# Mutating a minibinder against a DUF1330 protein

Our target was a DUF1330 domain-containing protein from Campylobacterales.

Target sequence: MTTYVIGQICITDPVKWTEYKSKVQCTLEPYGGRVLLRGKHIDSFVGTIEYPDIVVIEFDSHENATHWFNSDEYQSIIAIRDKGAKITLHLFQ

Starting binder: HLSLKEKLEKMKILLEKVKELVEEVEYVEKHHHDKEERERIIKKLINLLEEMRDLFNEIQKESDDEELKKEAEEVLNKMFEDLDKVIV

Predicted starting complex, target first:
Amino acid sequence: MTTYVIGQICITDPVKWTEYKSKVQCTLEPYGGRVLLRGKHIDSFVGTIEYPDIVVIEFDSHENATHWFNSDEYQSIIAIRDKGAKITLHLFQ
Amino acid sequence: HLSLKEKLEKMKILLEKVKELVEEVEYVEKHHHDKEERERIIKKLINLLEEMRDLFNEIQKESDDEELKKEAEEVLNKMFEDLDKVIV
């Protein structure tokens, strides 16, 4: 079943974040991961938001998303990711 | 050793180089699908971004001229916008 990884992002170093983004695409490809969209918070109808940037990544399955996240390729860039932003990553179906 | 105005002019030159390389990435993605060529160009883009940020930080730290600081910020913001075309 199609699985979405949703990131909520507060960019703290936009140069490091850009470097992370430049490296993440190739980590996704072996696992069929596709960045569907990125967005910035512009307004709220109800509630408040803490991390104003979002990303949605699509996978064909929960297993593919999990294998991607645990891969050596992705794990090798998490230090750059964390230098670039505060982030949460959550799975949805 | 560059003056602050010369550093700003260098930032503008870097932005033009980024625009050229972004077009090259877009061409490679559309016509060749050569992952190694794309990755080489992306590495060049990241190096130019790091150089741009260093110049920007020097201007912000050393200048009392608010117009110069604002112009440098606008150039840096344009570079991020151009990079977003090819770094998703």
């Amino acid at each position: 079943m199609t699985t979405y990884v949703i990131g909520q992002i507060c960019i703290t170093d936009p140069v490091k974040w850009t470097e992370y983004k430049s490296k993440v695409q190739c980590t996704l490809e072996p696992y069929g991961g596709r960045v569907l969209l990125r967005g910035k918070h512009i307004d709220s109808f109800v509630g408040t938001i803490e991390y104003p940037d979002i990303v949605v990544i699509e996978f064909d399955s929960h297993e593919n998303a999990t294998h991607w996240f645990n891969s050596d390729e992705y794990q090798s860039i998490i230090a750059i990711r964390d230098k670039g932003a505060k982030i949460t990553l959550h799975l949805f179906q | 050793h560059l003056s602050l105005k010369e550093k700003l002019e260098k930032m503008k030159i870097l932005l033009e180089k980024v625009k050229e390389l972004v077009e090259e990435v877009e061409y490679v993605e559309k016509h060749h699908h050569d992952k190694e060529e794309r990755e080489r160009i992306i590495k060049k883009l990241i190096n130019l971004l790091e150089e741009m940020r260093d110049l920007f930080n020097e201007i912000q730290k050393e200048s009392d001229d608010e117009e110069l600081k604002k112009e440098a910020e606008e150039v840096l913001n344009k570079m991020f916008e151009d990079l977003d075309k090819v770094i998703v």

Every structure here was predicted, and every change in binding was computed from those structures rather than measured.

## Leu49→Phe, Arg53→Asn and Leu83→Ile

Our first candidate combined Leu49→Phe and Arg53→Asn in the binder's second helix with Leu83→Ile in its third, and predicted binding was about unchanged. The larger phenylalanine kept the target's Val15 and Thr18 and reached Pro14. Asparagine stayed against Val15 but gave up arginine's salt bridge to target Asp13, while position 83 still only grazed Thr18. Gains and losses may have cancelled, and the starting design remained the baseline.

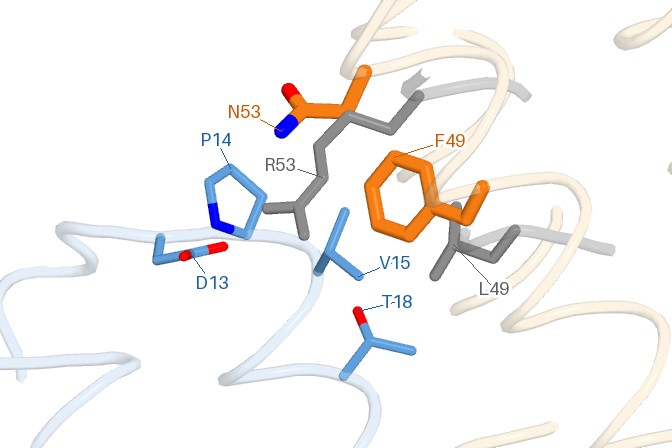
Leu49→Phe and Arg53→Asn, with old side chains gray, new ones orange, and target Asp13, Pro14, Val15 and Thr18 blue. The close-ups each come from a single predicted structure, whose polar contacts are dashed; a bond that most other predictions lack is treated as absent in the text.

## Glu39→Tyr, Ile46→Thr and Asp84→Gln

Together, Glu39→Tyr, Ile46→Thr and Asp84→Gln produced a large predicted loss. In the baseline's second helix, Ile46 lay against the target's Thr18, Glu19 and Ser22, and Glu39 brushed its Cys26. From the third helix, Asp84 formed a salt bridge with target Lys21. The candidate could not be placed reliably, so we could only suspect weaker packing and the missing charge.

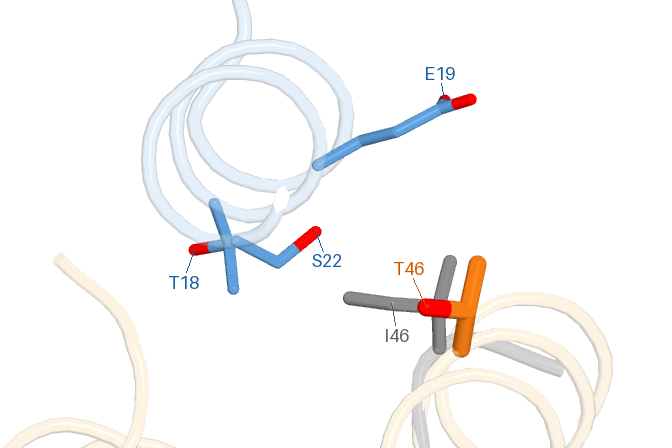
Ile46→Thr, overlaid on the baseline's pose, beside target Thr18, Glu19 and Ser22.

## Lys35→Met and Ile87→Met

With methionine replacing both Lys35 and Ile87, the binder underperformed in silico. Lys35, in the second helix, had paired with the target's Glu29, a salt bridge that neutral methionine could not make. In the binder's terminal loop, Met87 covered the same target residues as isoleucine: Thr18, Lys21 and Ser22. Either the lost charge or the altered shape could have been responsible.

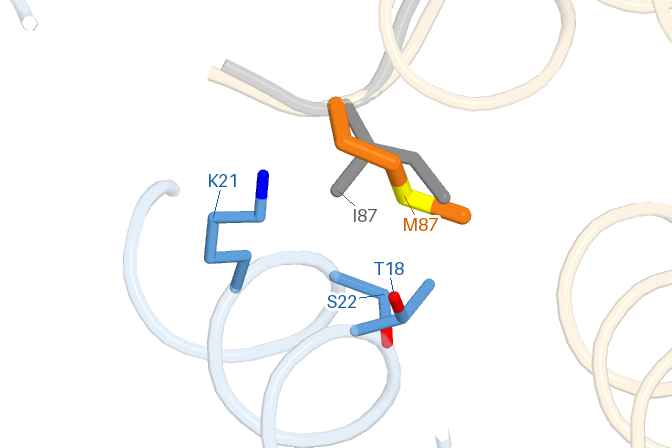
Ile87→Met beside target Thr18, Lys21 and Ser22.

## Arg53→Lys, Asp84→Asn and Ile87→Lys

The next candidate carried Arg53→Lys, Asp84→Asn and Ile87→Lys, and the predicted loss was severe. No trustworthy pose emerged. Position 53, previously paired with target Asp13, stayed positive. The target's Lys21, however, lost its acidic partner and had a hydrophobic neighbour replaced by another positive charge, plausibly an unfavorable combination.

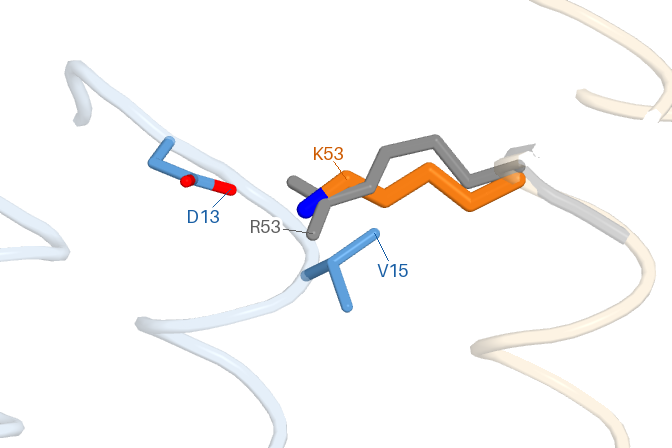
Arg53→Lys, overlaid on the baseline's pose, with target Asp13 and Val15.

## Lys35→Asn and Ile46→Ser

A candidate pairing Lys35→Asn with Ile46→Ser underperformed badly in silico. Its position on the target was uncertain. These shorter, polar side chains removed the charge that had met target Glu29 and the bulk that had covered Thr18, Glu19 and Ser22, and either removal might have mattered.

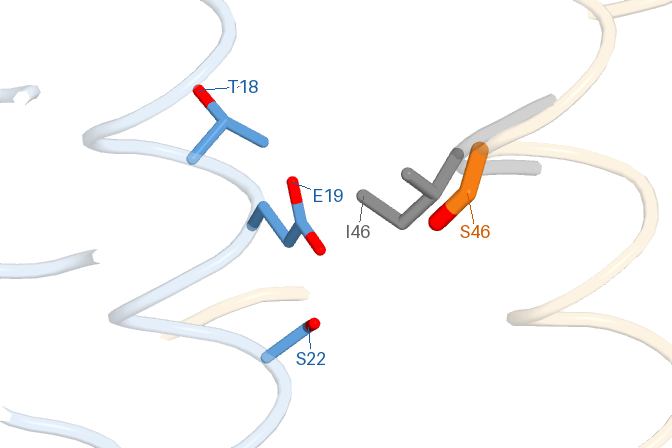
Ile46→Ser with target Thr18, Glu19 and Ser22.

## Ile46→Leu

On its own, Ile46→Leu made little difference to predicted binding. Leucine held on to the target's Thr18 and Glu19 but let go of Ser22. That suggested the Ser22 contact was dispensable when a similarly sized hydrophobic residue filled the site. The baseline kept isoleucine.

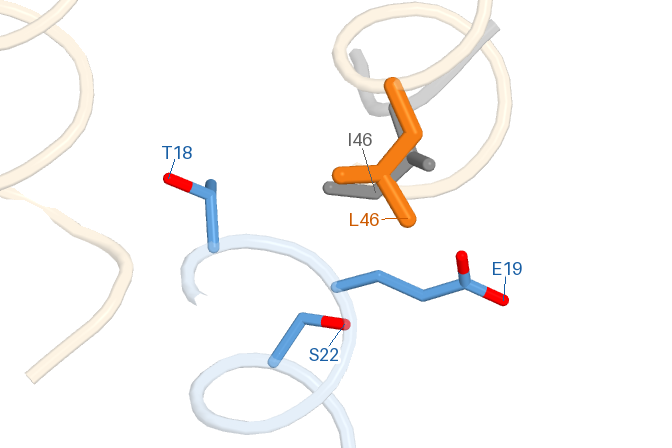
Ile46→Leu next to target Thr18, Glu19 and Ser22.

## Arg53→His and Asp82→Thr

Then came Arg53→His with Asp82→Thr, a predicted gain that became the new baseline. Histidine rested on the target's Val15 without arginine's salt bridge to Asp13, so that bridge appeared unnecessary. Binder position 82, in the third helix, had no lasting target contact before or after. The contacts did not explain the gain, and neither mutation was tested alone.

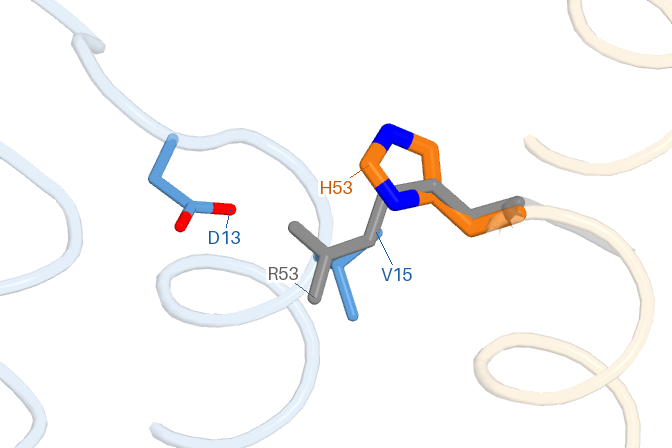
Arg53→His near target Asp13 and Val15.

## Ile42→Trp and Phe80→Val

Against this baseline, Ile42→Trp plus Phe80→Val gave a steep predicted loss. The second helix's Ile42 had only skimmed target Ser22, while the third helix's Phe80 had leaned on target Pro14. Tryptophan may have crowded the interface, or valine may have fallen short, but there was no dependable pose to tell us.

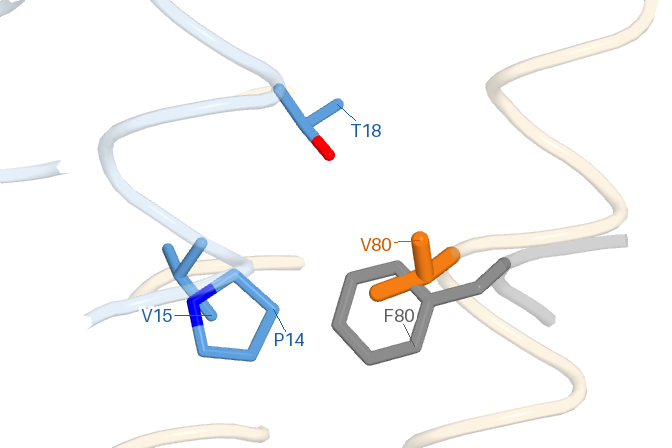
Phe80→Val with target Pro14, Val15 and Thr18.

## Ile46→Lys, Glu50→Arg and Phe80→Ser

Carrying Ile46→Lys, Glu50→Arg and Phe80→Ser, the binder greatly underperformed in silico. Again, its placement was unresolved. Arginine removed a negative charge near the target's Glu19, seemingly sensible chemistry. But the accompanying mutations replaced hydrophobic side chains that had covered target Pro14, Thr18, Glu19 and Ser22, which may have outweighed any benefit.

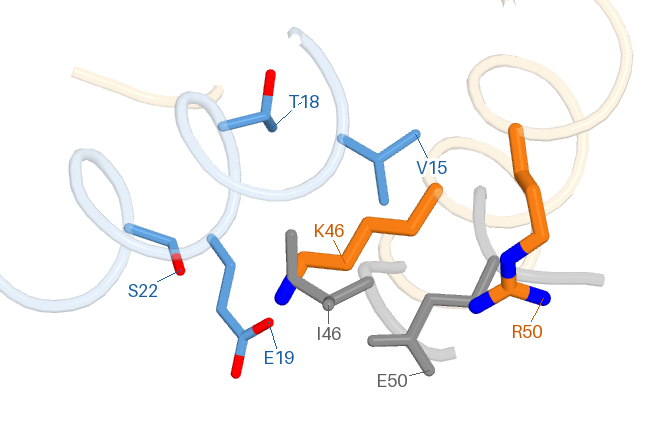
Ile46→Lys and Glu50→Arg beside target Val15, Thr18, Glu19 and Ser22.

## Leu49→Tyr

The single mutation Leu49→Tyr caused a large predicted loss. Tyrosine still met the target's Val15 and Thr18, but the binder's Phe80 lost contact with target Pro14. Remember that phenylalanine had been tolerated here, alongside other mutations. Perhaps the extra hydroxyl was hard to accommodate and disturbed neighbouring packing.

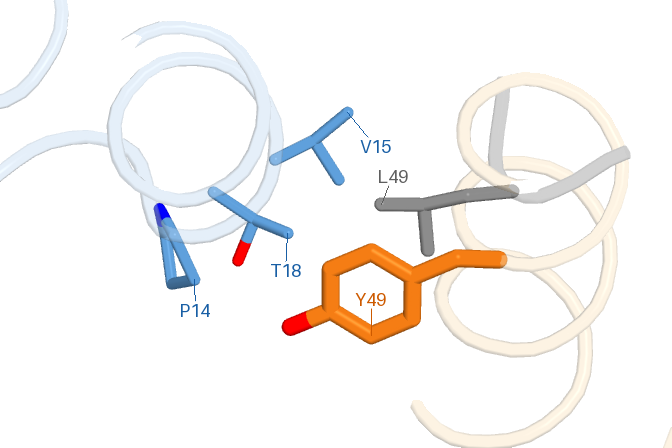
Leu49→Tyr with target Pro14, Val15 and Thr18.

## Glu50→Tyr

One position along the second helix, Glu50→Tyr outperformed the baseline in silico and was carried forward. Glutamate had put a negative charge close to the target's negative Glu19. Tyrosine instead hydrogen-bonded to Glu19 and packed against both it and Val15. So one mutation apparently exchanged repulsion for polar and hydrophobic attraction.

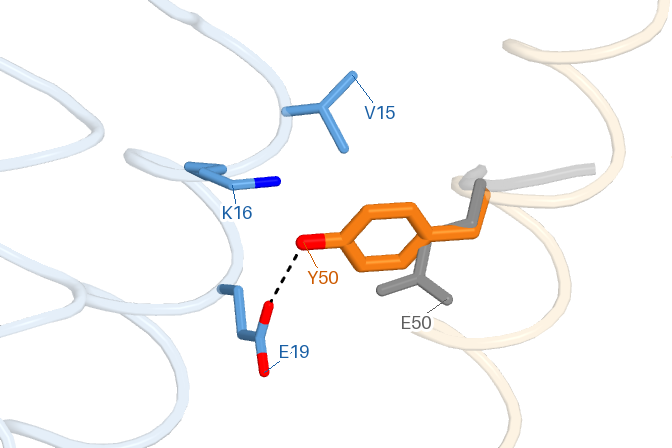
Glu50→Tyr beside target Val15, Lys16 and Glu19.

## His53→Leu

For His53→Leu, the result was a sharp predicted loss. Both side chains touched the target's Val15, although farther away the binder's Val88 lost its contact with target Val35. Those contacts hardly explained so large an effect. Position 53, which had earlier reached target Asp13, may have preferred a polar residue.

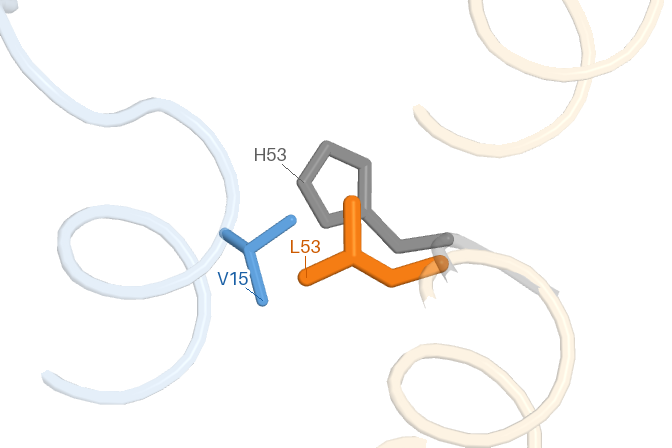
His53→Leu next to target Val15.

## Leu49→Ala, Phe80→Leu and Val88→Gln

Combining Leu49→Ala, Phe80→Leu and Val88→Gln brought a predicted gain, and all three entered the baseline. Ala49 kept target Val15 but released Thr18; Leu80 kept target Pro14 but released Val15. At the binder's tip, Gln88 traded packing on target Val35 for a backbone hydrogen bond to Arg38, a bond valine had also made in the starting design.

Meanwhile, the binder's Tyr50 reached target Lys16, and its Leu83 settled on target Thr18. Smaller side chains may have let the helices seat differently, though no single mutation could take the credit.

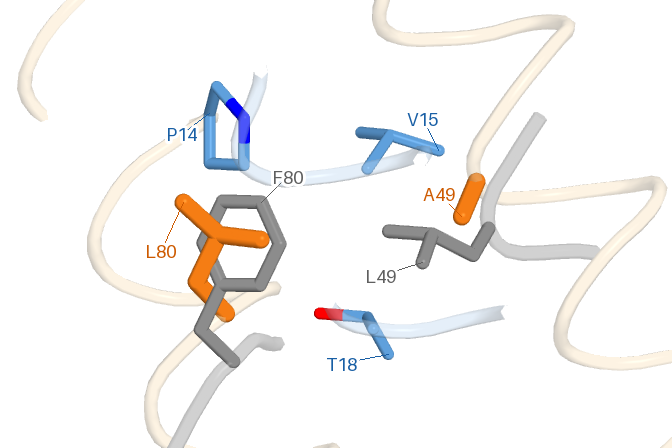
Phe80→Leu and Leu49→Ala with target Pro14, Val15 and Thr18.

## Tyr50→Gln, His53→Val and Leu80→Ile

The candidate with Tyr50→Gln, His53→Val and Leu80→Ile underperformed by a wide margin in silico. Gln50 retained only target Val15, losing the packing on Lys16 and Glu19 and the hydrogen bond. Val53 and Ile80 in the binder kept their respective target partners, Val15 and Pro14. Losing tyrosine was the obvious suspect, but an aliphatic residue at 53 had already proved costly by itself.

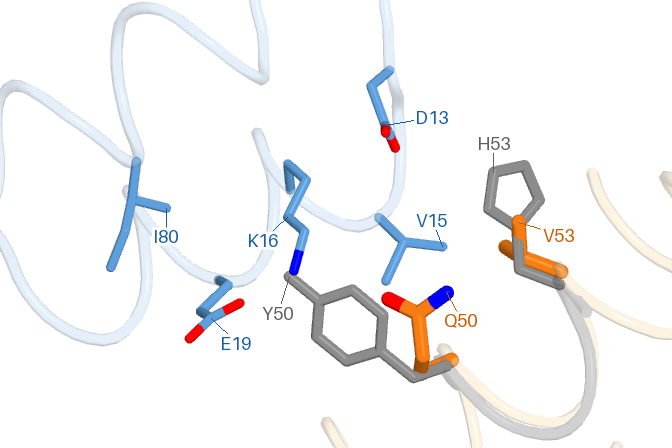
Tyr50→Gln and His53→Val with the target's Asp13, Val15, Lys16, Glu19 and Ile80.

## Ile46→Leu, Glu66→Pro and Leu83→Ala

Ile46→Leu, Glu66→Pro and Leu83→Ala left predicted binding roughly level, and the baseline stood. Leucine again preserved packing on target Thr18 and Glu19. In the binder's third helix, position 66 made no consistent target contact either way, and Ala83 only grazed Thr18. The fuller contact made by Leu83 therefore seemed nonessential.

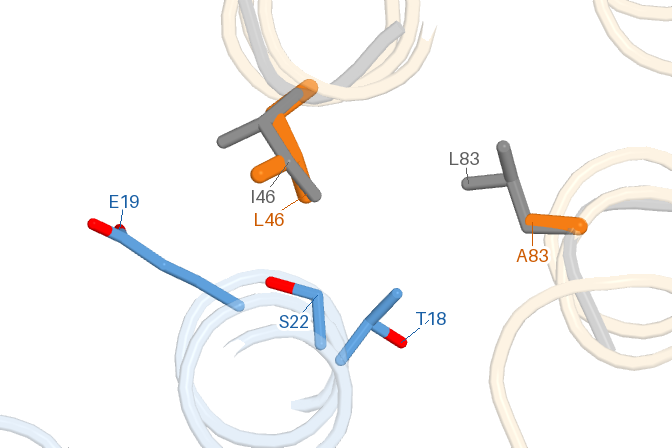
Ile46→Leu and Leu83→Ala near target Thr18, Glu19 and Ser22.

## Ile46→Ser, Ala49→Leu and Met79→Leu

From Ile46→Ser, Ala49→Leu and Met79→Leu came a heavy predicted loss. Serine abandoned target Thr18 and Glu19 and merely brushed Ser22. Leu49 regained target Thr18, while position 79 lost its faint touch on target Val15. The binder's Leu76 and Leu80 picked up Val15, but its Tyr50 slipped off Val15 and Lys16. I would suspect the serine, since every candidate with a polar residue at 46 had fared poorly, though always with other mutations present.

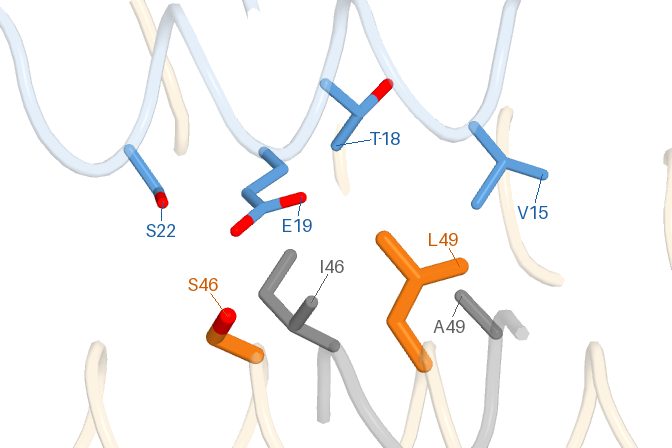
Ala49→Leu and Ile46→Ser beside target Val15, Thr18, Glu19 and Ser22.

## Ile87→Gln

In the terminal loop, Ile87→Gln alone strongly underperformed in silico. Isoleucine had spanned the target's Thr18, Lys21 and Ser22. Glutamine packed only on Lys21 and hydrogen-bonded to the Thr18 backbone, while the binder's Gln88 gained target Val35. Those additions apparently could not replace isoleucine's broader nonpolar coverage.

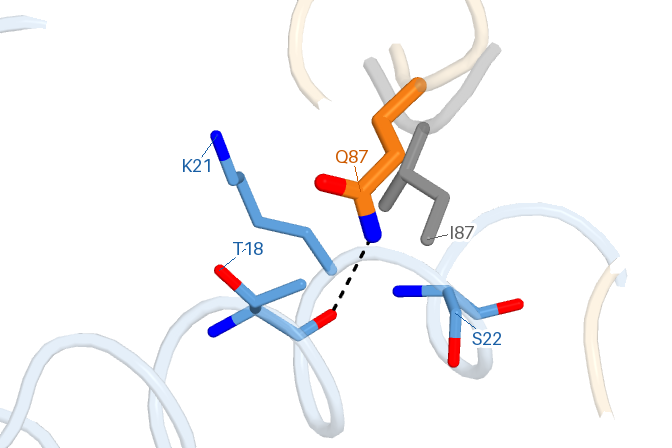
Ile87→Gln with target Thr18, Lys21 and Ser22.

## Ile87→Asp

At the same site, Ile87→Asp led to a large predicted loss. Aspartate lay against the target's Lys21 and formed a salt bridge with it, but lost Thr18 and Ser22. Even a complementary charge seemed a poor substitute for hydrophobic packing here.

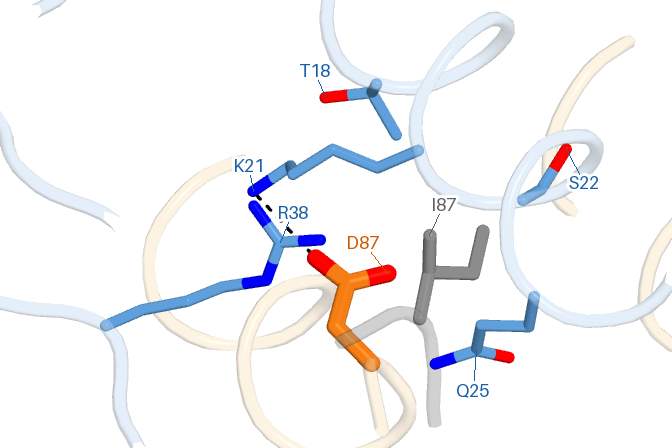
Ile87→Asp among target Thr18, Lys21, Ser22, Gln25 and Arg38.

## Tyr50→Lys

With Tyr50→Lys, the candidate underperformed the baseline in silico. Lysine made a salt bridge to target Glu19 but gave up tyrosine's hydrogen bond and its packing on Val15, Lys16 and Glu19. The broad ring and its hydroxyl probably offered more than the charge pair did.

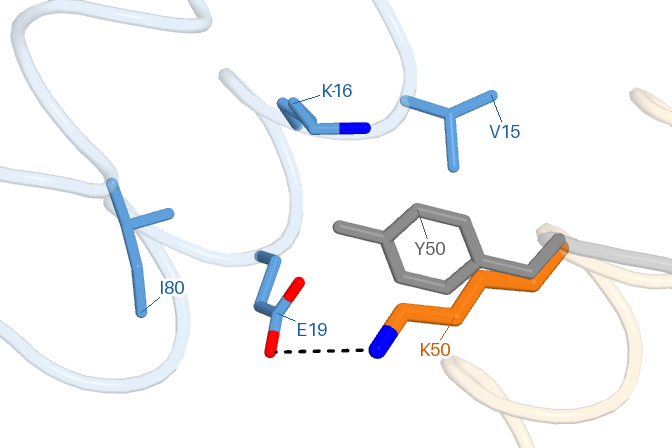
Tyr50→Lys with the target's Val15, Lys16, Glu19 and Ile80.

## What the predictions favored

Our best design carried Leu49→Ala, Glu50→Tyr, Arg53→His, Phe80→Leu, Asp82→Thr and Val88→Gln. It far outperformed the starting binder in silico, with a confidently predicted interface.

Final binder: HLSLKEKLEKMKILLEKVKELVEEVEYVEKHHHDKEERERIIKKLINLAYEMHDLFNEIQKESDDEELKKEAEEVLNKMLETLDKVIQ

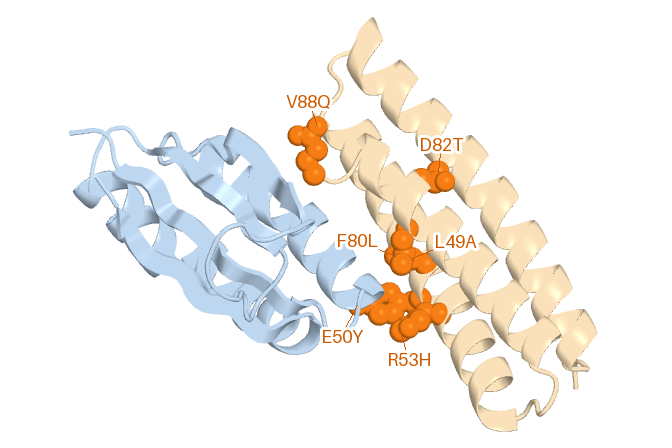
The whole final complex, with the target pale blue, the binder pale orange, and side chains that differ from the start as orange spheres.

So what did this target want? The predictions favored covering its helical surface from Pro14 to Ser22. On the binder, that meant isoleucine or leucine at 46, isoleucine at 87, and tyrosine at 50, which both packed and hydrogen-bonded to target Glu19. Histidine at 53 was strongly preferred to leucine.

The smaller Ala49 and Leu80 were favored as a group with Gln88, whose backbone hydrogen bond reached target Arg38. The binder's Lys35 and Asp84 retained salt bridges to target Glu29 and Lys21, though neither was tested alone.

The predictions disfavored glutamine or aspartate at 87, tyrosine at 49, glutamate or lysine at 50 and, less certainly, polar residues at 46. At both 50 and 87, trading broad packing for a salt bridge meant a predicted loss.